# Side-chain replacements in a minibinder against a PRC-barrel protein

The starting design was an 86-residue minibinder that rested its first and third helices against a PRC-barrel domain-containing protein from Candidatus Woesearchaeota. All structures and binding changes were computed, not measured.

Target sequence: MKNISETYDMKVFTDQGAYFGDVNEAMVTATKVTGWRIKATRGSYLTRVIQNAKGVIVPHQLVQSIGDIMIINKAAVPSTREDDGQEQVDMTEHPSED

Starting design: SKLKRLFLKLAPRLRKEAIRIIKNNSRSVIKRKLKRLLRKYEKIVEKELSDPEDREMFKEFLKSEIQFLYFMFAGGGDDDDYLDLN

Co-folded model of the target and the binder:
């Protein structure tokens, strides 16, 4: 269990091991944490993609674990410029059972 | 969870539609069409989710995705380029 203050500046990685960015803030309601704003940091994926933008919001449901680092589902990652115009052909042959 | 499945289903569709809008239209038309796209997906969220907190979070996510894609593909380093999706 972590205090929210312990998550500030926590490094965020995808479940494939890619460094995504650092936690900037938690988004909360009266009853729960609903999401996370992740900021661009040197060496992170977001820095390569978001040169002048804020960060991105990751829904809490796509956070897989919070420990010394935060692990997020790669589906929370927006497309890069290298993927411009390219659509992934995943999920069409093996529909999710969950 | 249902929220996770809905996110996994809708995010690729939203992203594809937003990129298509941004690449195929003038800047003034882009803003109007992206607002319309957001409203389309907000209606889907209202049909699929009943919890107001889940709806609000999903709508904020939709906004964040569209703003990110607008910045990436239309912004081109413009510091004042702000997309108001309200």
């Amino acid at each position: 269990m972590k205090n929210i203050s312990e998550t500030y500046d926590m490094k965020v990685f995808t479940d494939q091991g890619a460094y995504f960015g650092d936690v900037n803030e938690a988004m909360v309601t009266a009853t729960k944490v609903t999401g996370w704003r992740i900021k661009a940091t040197r060496g992170s994926y977001l820095t390569r993609v978001i040169q002048n933008a804020k960060g991105v919001i990751v829904p809490h449901q796509l956070v897989q674990s919070i420990g010394d680092i935060m692990i997020i589902n790669k589906a929370a990652v927006p497309s890069t410029r290298e993927d411009d115009g390219q659509e992934q052909v995943d999920m069409t042959e093996h529909p999710s059972e969950d | 969870s249902k929220l996770k499945r809905l996110f996994l289903k809708l995010a690729p569709r939203l992203r594809k539609e937003a990129i298509r809008i941004i690449k195929n239209n003038s800047r003034s038309v882009i803003k109007r069409k992206l607002k319309r796209l957001l409203r389309k997906y907000e209606k889907i969220v209202e049909k699929e989710l009943s919890d107001p907190e889940d709806r609000e979070m999903f709508k904020e996510f939709l906004k964040s995705e569209i703003q990110f894609l607008y910045f990436m593909f239309a912004g081109g380093g413009d510091d004042d380029d702000y997309l108001d999706l309200n």

On binder helix 1, Phe7 lay against target Pro59, Leu62, Ala75 and Ala76. Helix 3 ran from salt bridges with target Lys32, across exposed strands, to a nonpolar patch where binder Phe68 met target Val49, Ile50, Val56 and Pro78.

## K4M and R15L

Predicted binding was diminished by K4M and R15L. In helix 1, Lys4 had touched target Leu62, while Arg15 had hydrogen-bonded to the backbone of target Val77. A leucine side chain cannot make that bond, but the variant could not be placed reliably, leaving the cause uncertain.

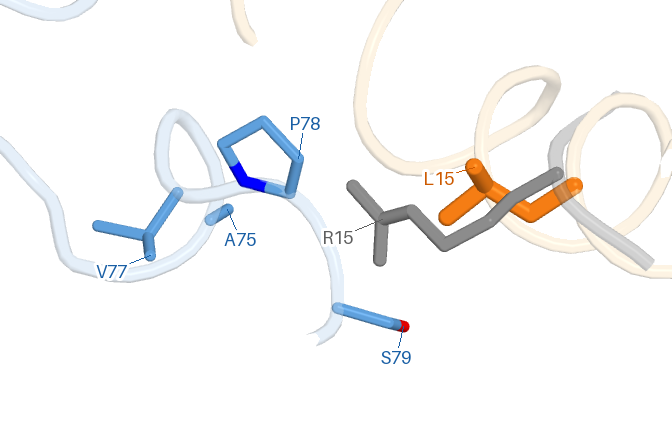
R15L overlaid on the earlier pose near target Val77 and Pro78, with the old side chain gray, the new one orange and target residues blue. Here and below, any dashes link polar atoms that lie close in one sampled model; the discussion ignores those that don't recur across predictions.

## E53R, F68L and G77R

The modelled complex bearing E53R, F68L and G77R was likely looser than the starting one. Binder Glu53 had paired with target Lys32, which arginine might repel. Leucine offered the nonpolar patch less surface, and the binder's loop residue Gly77 had lacked a steady partner. No dependable arrangement emerged to test these explanations.

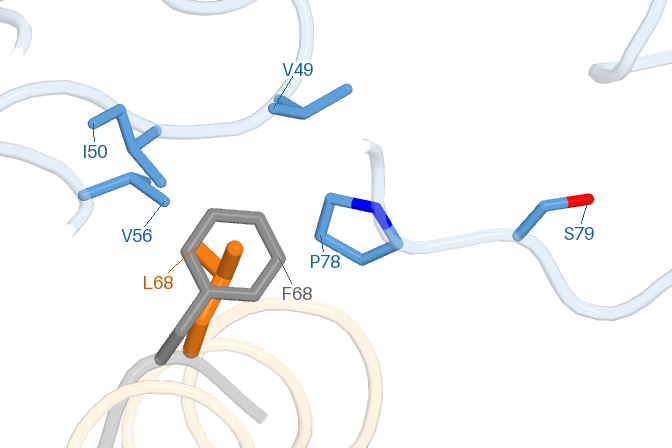
F68L beside target Val49, Ile50, Val56 and Pro78.

## F7Y and E53D

With F7Y and E53D, predicted affinity was greatly improved, and both were carried forward. Binder Tyr7 kept target Pro59 and Leu62 but exchanged Ala75 and Ala76 for Gln61, a polar neighbour that may suit its hydroxyl. The shorter Asp53 stayed on target Thr29 without the Lys32 salt bridge. Binder Leu8 and Met57 gained target Leu62 and Met27, respectively, so better nonpolar packing may have contributed.

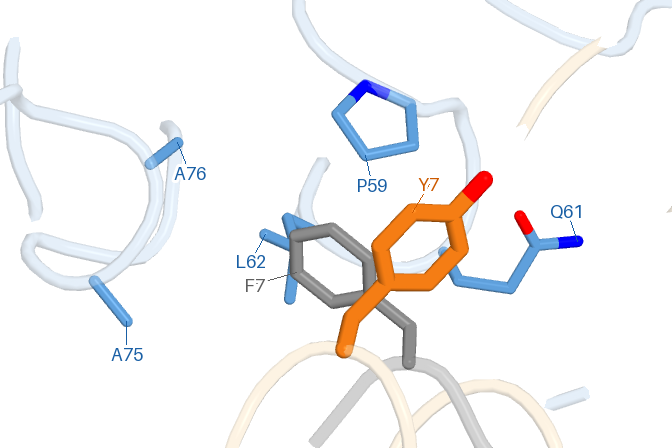
F7Y beside target Pro59, Gln61 and Leu62.

## R15E, E60M and E65Y

For R15E, E60M and E65Y, the computed call was better, making this the best design so far. The binder shifted, and Glu15 hydrogen-bonded to target Ser79, whereas arginine had bonded to the Ala75 backbone. On helix 3, marginally engaged glutamates gave way to Met60, against target Met27 and Ile57, and Tyr65, against target Pro78. These hydrophobic surfaces plausibly preferred uncharged partners.

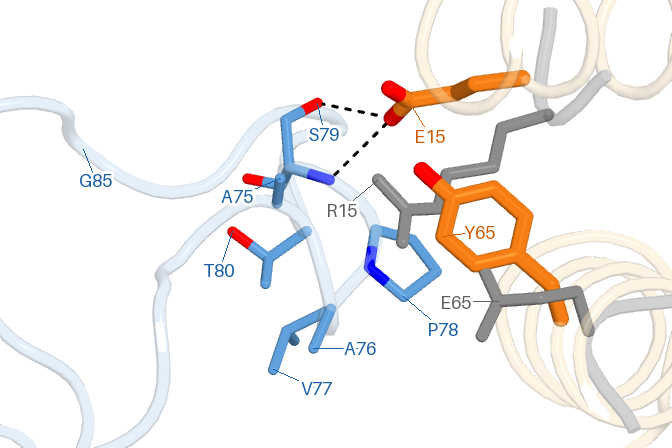
R15E and E65Y near target Ala75, Pro78 and Ser79.

## F61H and Y82W

According to the prediction, F61H and Y82W made the binder far worse at holding the target. Phe61, in helix 3, had covered target Pro59 and Ala76. Histidine kept Pro59 and bonded to the Ile57 backbone, but binder Tyr7 left Pro59 and Met60 left Ile57, suggesting that the polar ring disturbed nearby packing. Binder loop position 82 went from a faint contact to nothing steady.

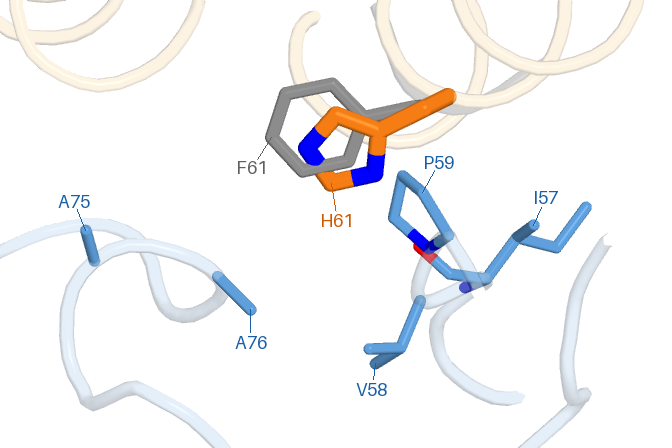
F61H beside target Ile57, Pro59 and Ala76.

## K4R and M57E

Relative to the best design so far, K4R and M57E sharply lowered the expected affinity. Met57, in helix 3, had spanned target Met27, Thr34, Gly35 and Pro59, whereas glutamate retained only Thr34. Placing a charge on this largely nonpolar surface probably outweighed the new bond from binder Arg4 to the backbone of target Gln61.

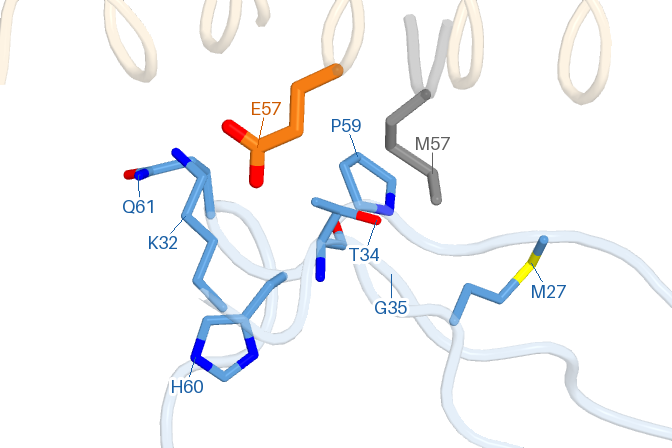
M57E among target Met27, Thr34, Gly35 and Pro59.

## K4L and M72Q

Predicted binding was essentially unaffected by K4L and M72Q, and neither was kept. Binder position 4 remained peripheral. Gln72, on helix 3, gave up methionine's contact with target Val49, kept Thr80 and gained a backbone hydrogen bond with Arg81. The gains and losses may have balanced.

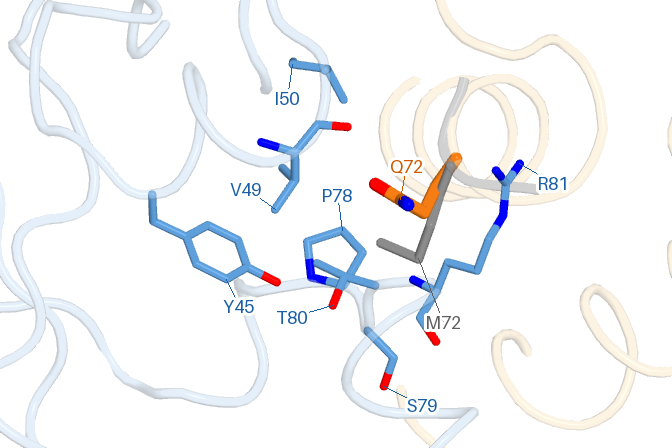
M72Q near target Val49, Thr80 and Arg81.

## L3S, M57W and F71V

The modelled complex bearing L3S, M57W and F71V was likely much looser. Serine lost the contact that binder Leu3 had made with target Gln61, while Val71, like the phenylalanine before it, met target Ile50. Trp57 left the methionine's site for target Gln61, and the binder shifted, suggesting that the rigid indole did not fit.

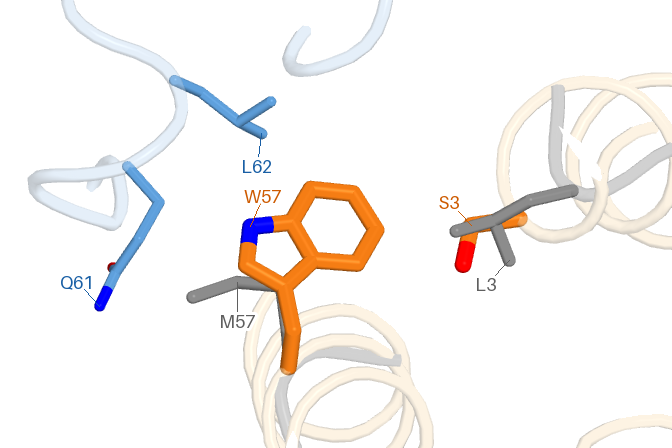
M57W and L3S near target Gln61 and Leu62, with the old binder overlaid on the new pose.

## K4H, S64R and F68L

With K4H, S64R and F68L, predicted affinity was compromised. Ser64, in helix 3, had hydrogen-bonded to the strand backbone at target Ile57; the longer arginine reached target Lys54 and Gly55 instead. Binder Leu68 lost target Tyr45, Leu46 and Val49. Either change may have outweighed the bond gained between binder His4 and the target's Gln61 backbone.

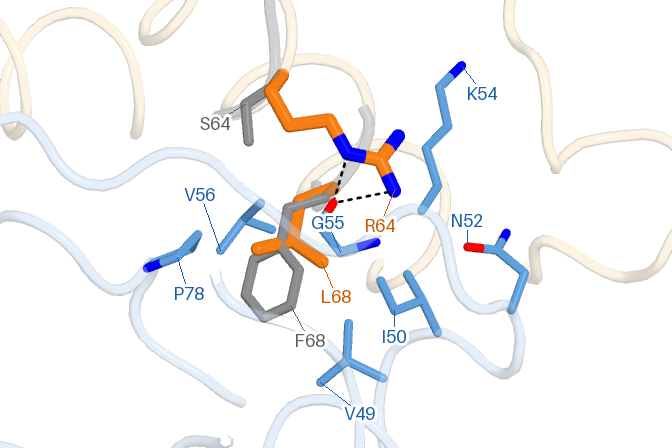
F68L and S64R near target Val49, Lys54, Gly55 and Val56.

## D53Q and F68K

For D53Q and F68K, the computed call was far worse. Binder Gln53 preserved the contact with target Thr29, but Lys68 retained only Val56 of the target patch that phenylalanine had covered. Burying a charge among hydrophobic side chains was the likelier cost.

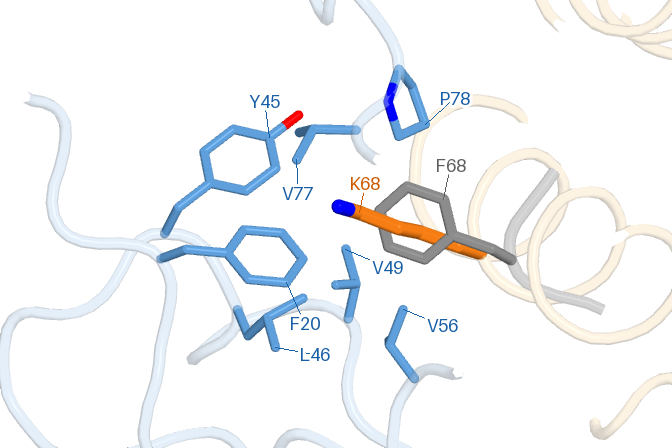
F68K among target Tyr45, Leu46, Val49 and Val56.

## Y65I and F68V

According to the prediction, Y65I and F68V left the binder about as good at holding the target, and they were not retained. Ile65 only grazed target Pro78, where tyrosine had packed, while Val68 still met target Ile50, Val56 and Pro78. Smaller side chains appeared tolerable here when they stayed hydrophobic.

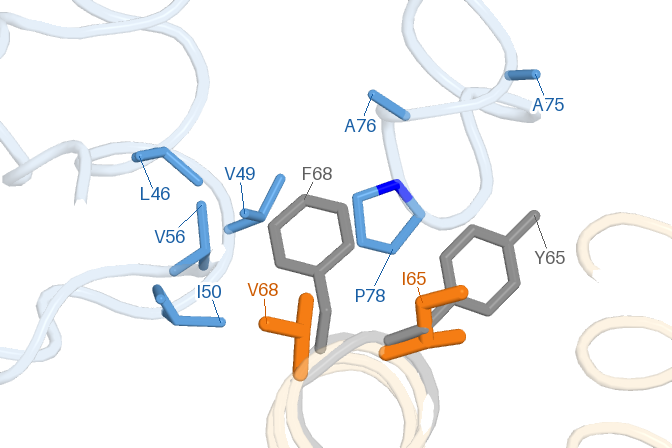
F68V and Y65I near target Ile50, Val56 and Pro78.

## Y7N, M57S and F73Q

Relative to the best design so far, Y7N, M57S and F73Q greatly lowered the expected affinity. Binder Asn7 lost target Pro59 and Gln61. Ser57 bonded to the backbone of target Thr34 but surrendered Met27, Gly35 and Pro59. Binder position 73 had no stable partner in either form, so the lost packing probably mattered most.

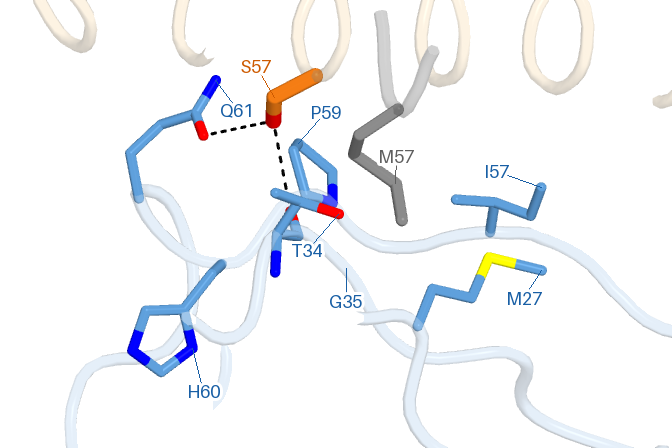
M57S among target Met27, Thr34 and Pro59.

## A11G and F61Y

Predicted binding was diminished by A11G and F61Y. Glycine removed a faint contact with target Ala75 and may have destabilized helix 1. Binder Tyr61 kept target Pro59 but not Ala76, while binder Met57 and Met60 lost Pro59 and Ile57, respectively. The added hydroxyl may have crowded this cluster.

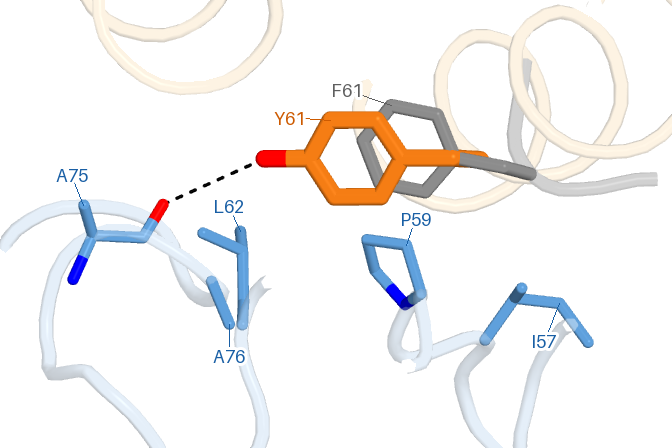
F61Y beside target Ile57, Pro59 and Ala76.

## F61I, Y65F and F71G

The modelled complex bearing F61I, Y65F and F71G was likely far looser. Binder Phe61 had met target Pro59 and Ala76, Tyr65 had met Pro78, and Phe71 had met Ile50. Losing the ring at 61 or putting glycine in helix 3 could have been responsible, but the variant's placement was too uncertain to tell.

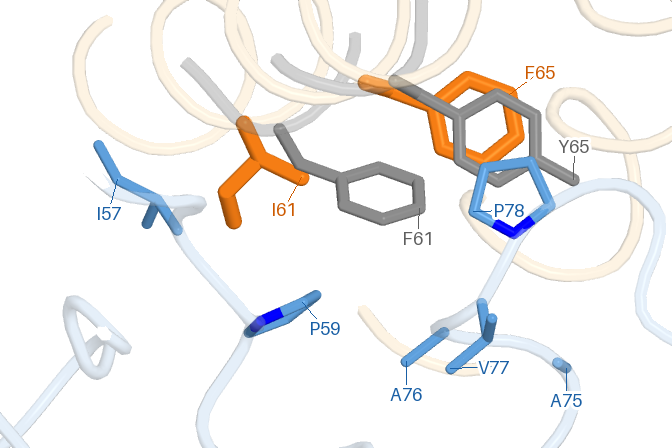
F61I and Y65F near target Pro59, Ala76 and Pro78.

## E15N, F68L and F71Q

With E15N, F68L and F71Q, predicted affinity was improved, and all were carried forward. Binder Asn15 kept the bond to the target's Ser79 backbone and added packing against Pro78. Leu68 held target Leu46, Val49, Val56 and Pro78, while Gln71 only skimmed Ile50, the former partner of Phe71. Binder Ile19 and Lys23 gained target Thr80 and Glu82, respectively. Closer engagement of helix 1 may explain the gain, as F68L had also appeared in poorer variants.

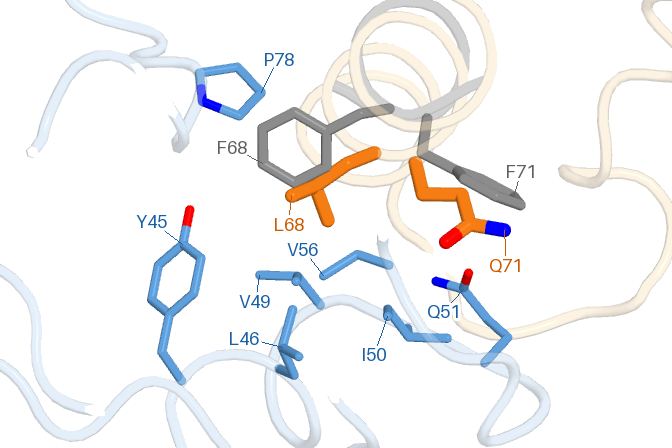
F68L and F71Q near target Leu46, Val49, Ile50 and Val56.

## P12W, I19S and S64Y

For P12W, I19S and S64Y, the computed call was far worse. Binder Trp12 scarcely reached target Glu82, Ser19 lost isoleucine's contacts with Thr80 and Glu82, and binder Lys23 lost its salt bridge to Glu82. Tyr64 lay against target Val56 and Ile57 without serine's hydrogen bond. Losses on either helix could have contributed.

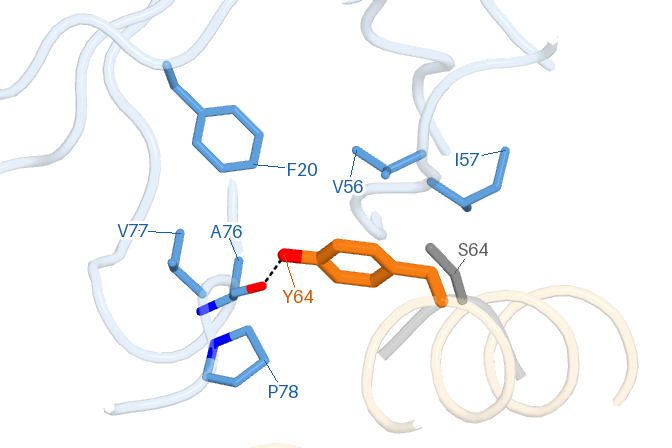
S64Y beside target Val56 and Ile57.

## The resulting design

The best design overall carried F7Y, R15N, E53D, E60M, E65Y, F68L and F71Q. It had a confidently modelled interface and was predicted to bind far better than the start.

Final design: SKLKRLYLKLAPRLNKEAIRIIKNNSRSVIKRKLKRLLRKYEKIVEKELSDPDDREMFKMFLKSYIQLLYQMFAGGGDDDDYLDLN

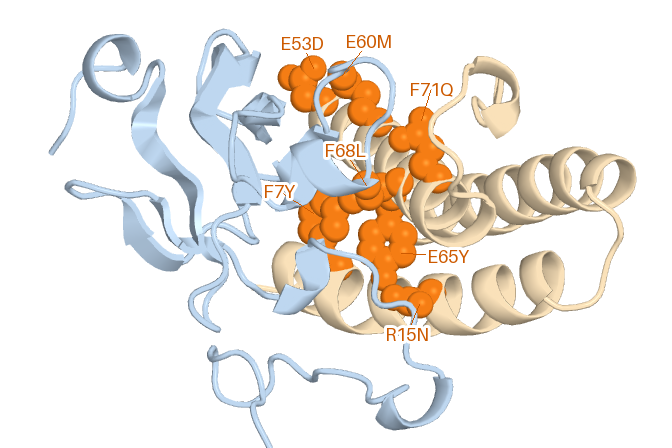
The final complex, with the target pale blue, the binder pale orange and side chains differing from the start as orange spheres.

Because replacements came in groups, preferences at single positions remain inferences. The predictions favored a hydrophobic cluster over target Met27, Ile57, Pro59 and Leu62, built from aromatic Tyr7 and Phe61 and flexible Met57 and Met60. Beside it, they favored a small Ser64 bonded to the target's Ile57 backbone, and hydrophobic residues at binder positions 65 and 68 around target Pro78, where size seemed secondary. On helix 1, Asn15, Ile19 and Lys23 supplied a hydrogen bond, packing and a salt bridge along target Pro78 to Glu82.

The predictions disfavored variants with charged, very small or bulky residues at binder position 57, substitutes for Phe61, large residues at 64, lysine at 68, or small polar residues at 7 and 19. New hydrogen bonds did not appear to compensate for lost packing in the central cluster.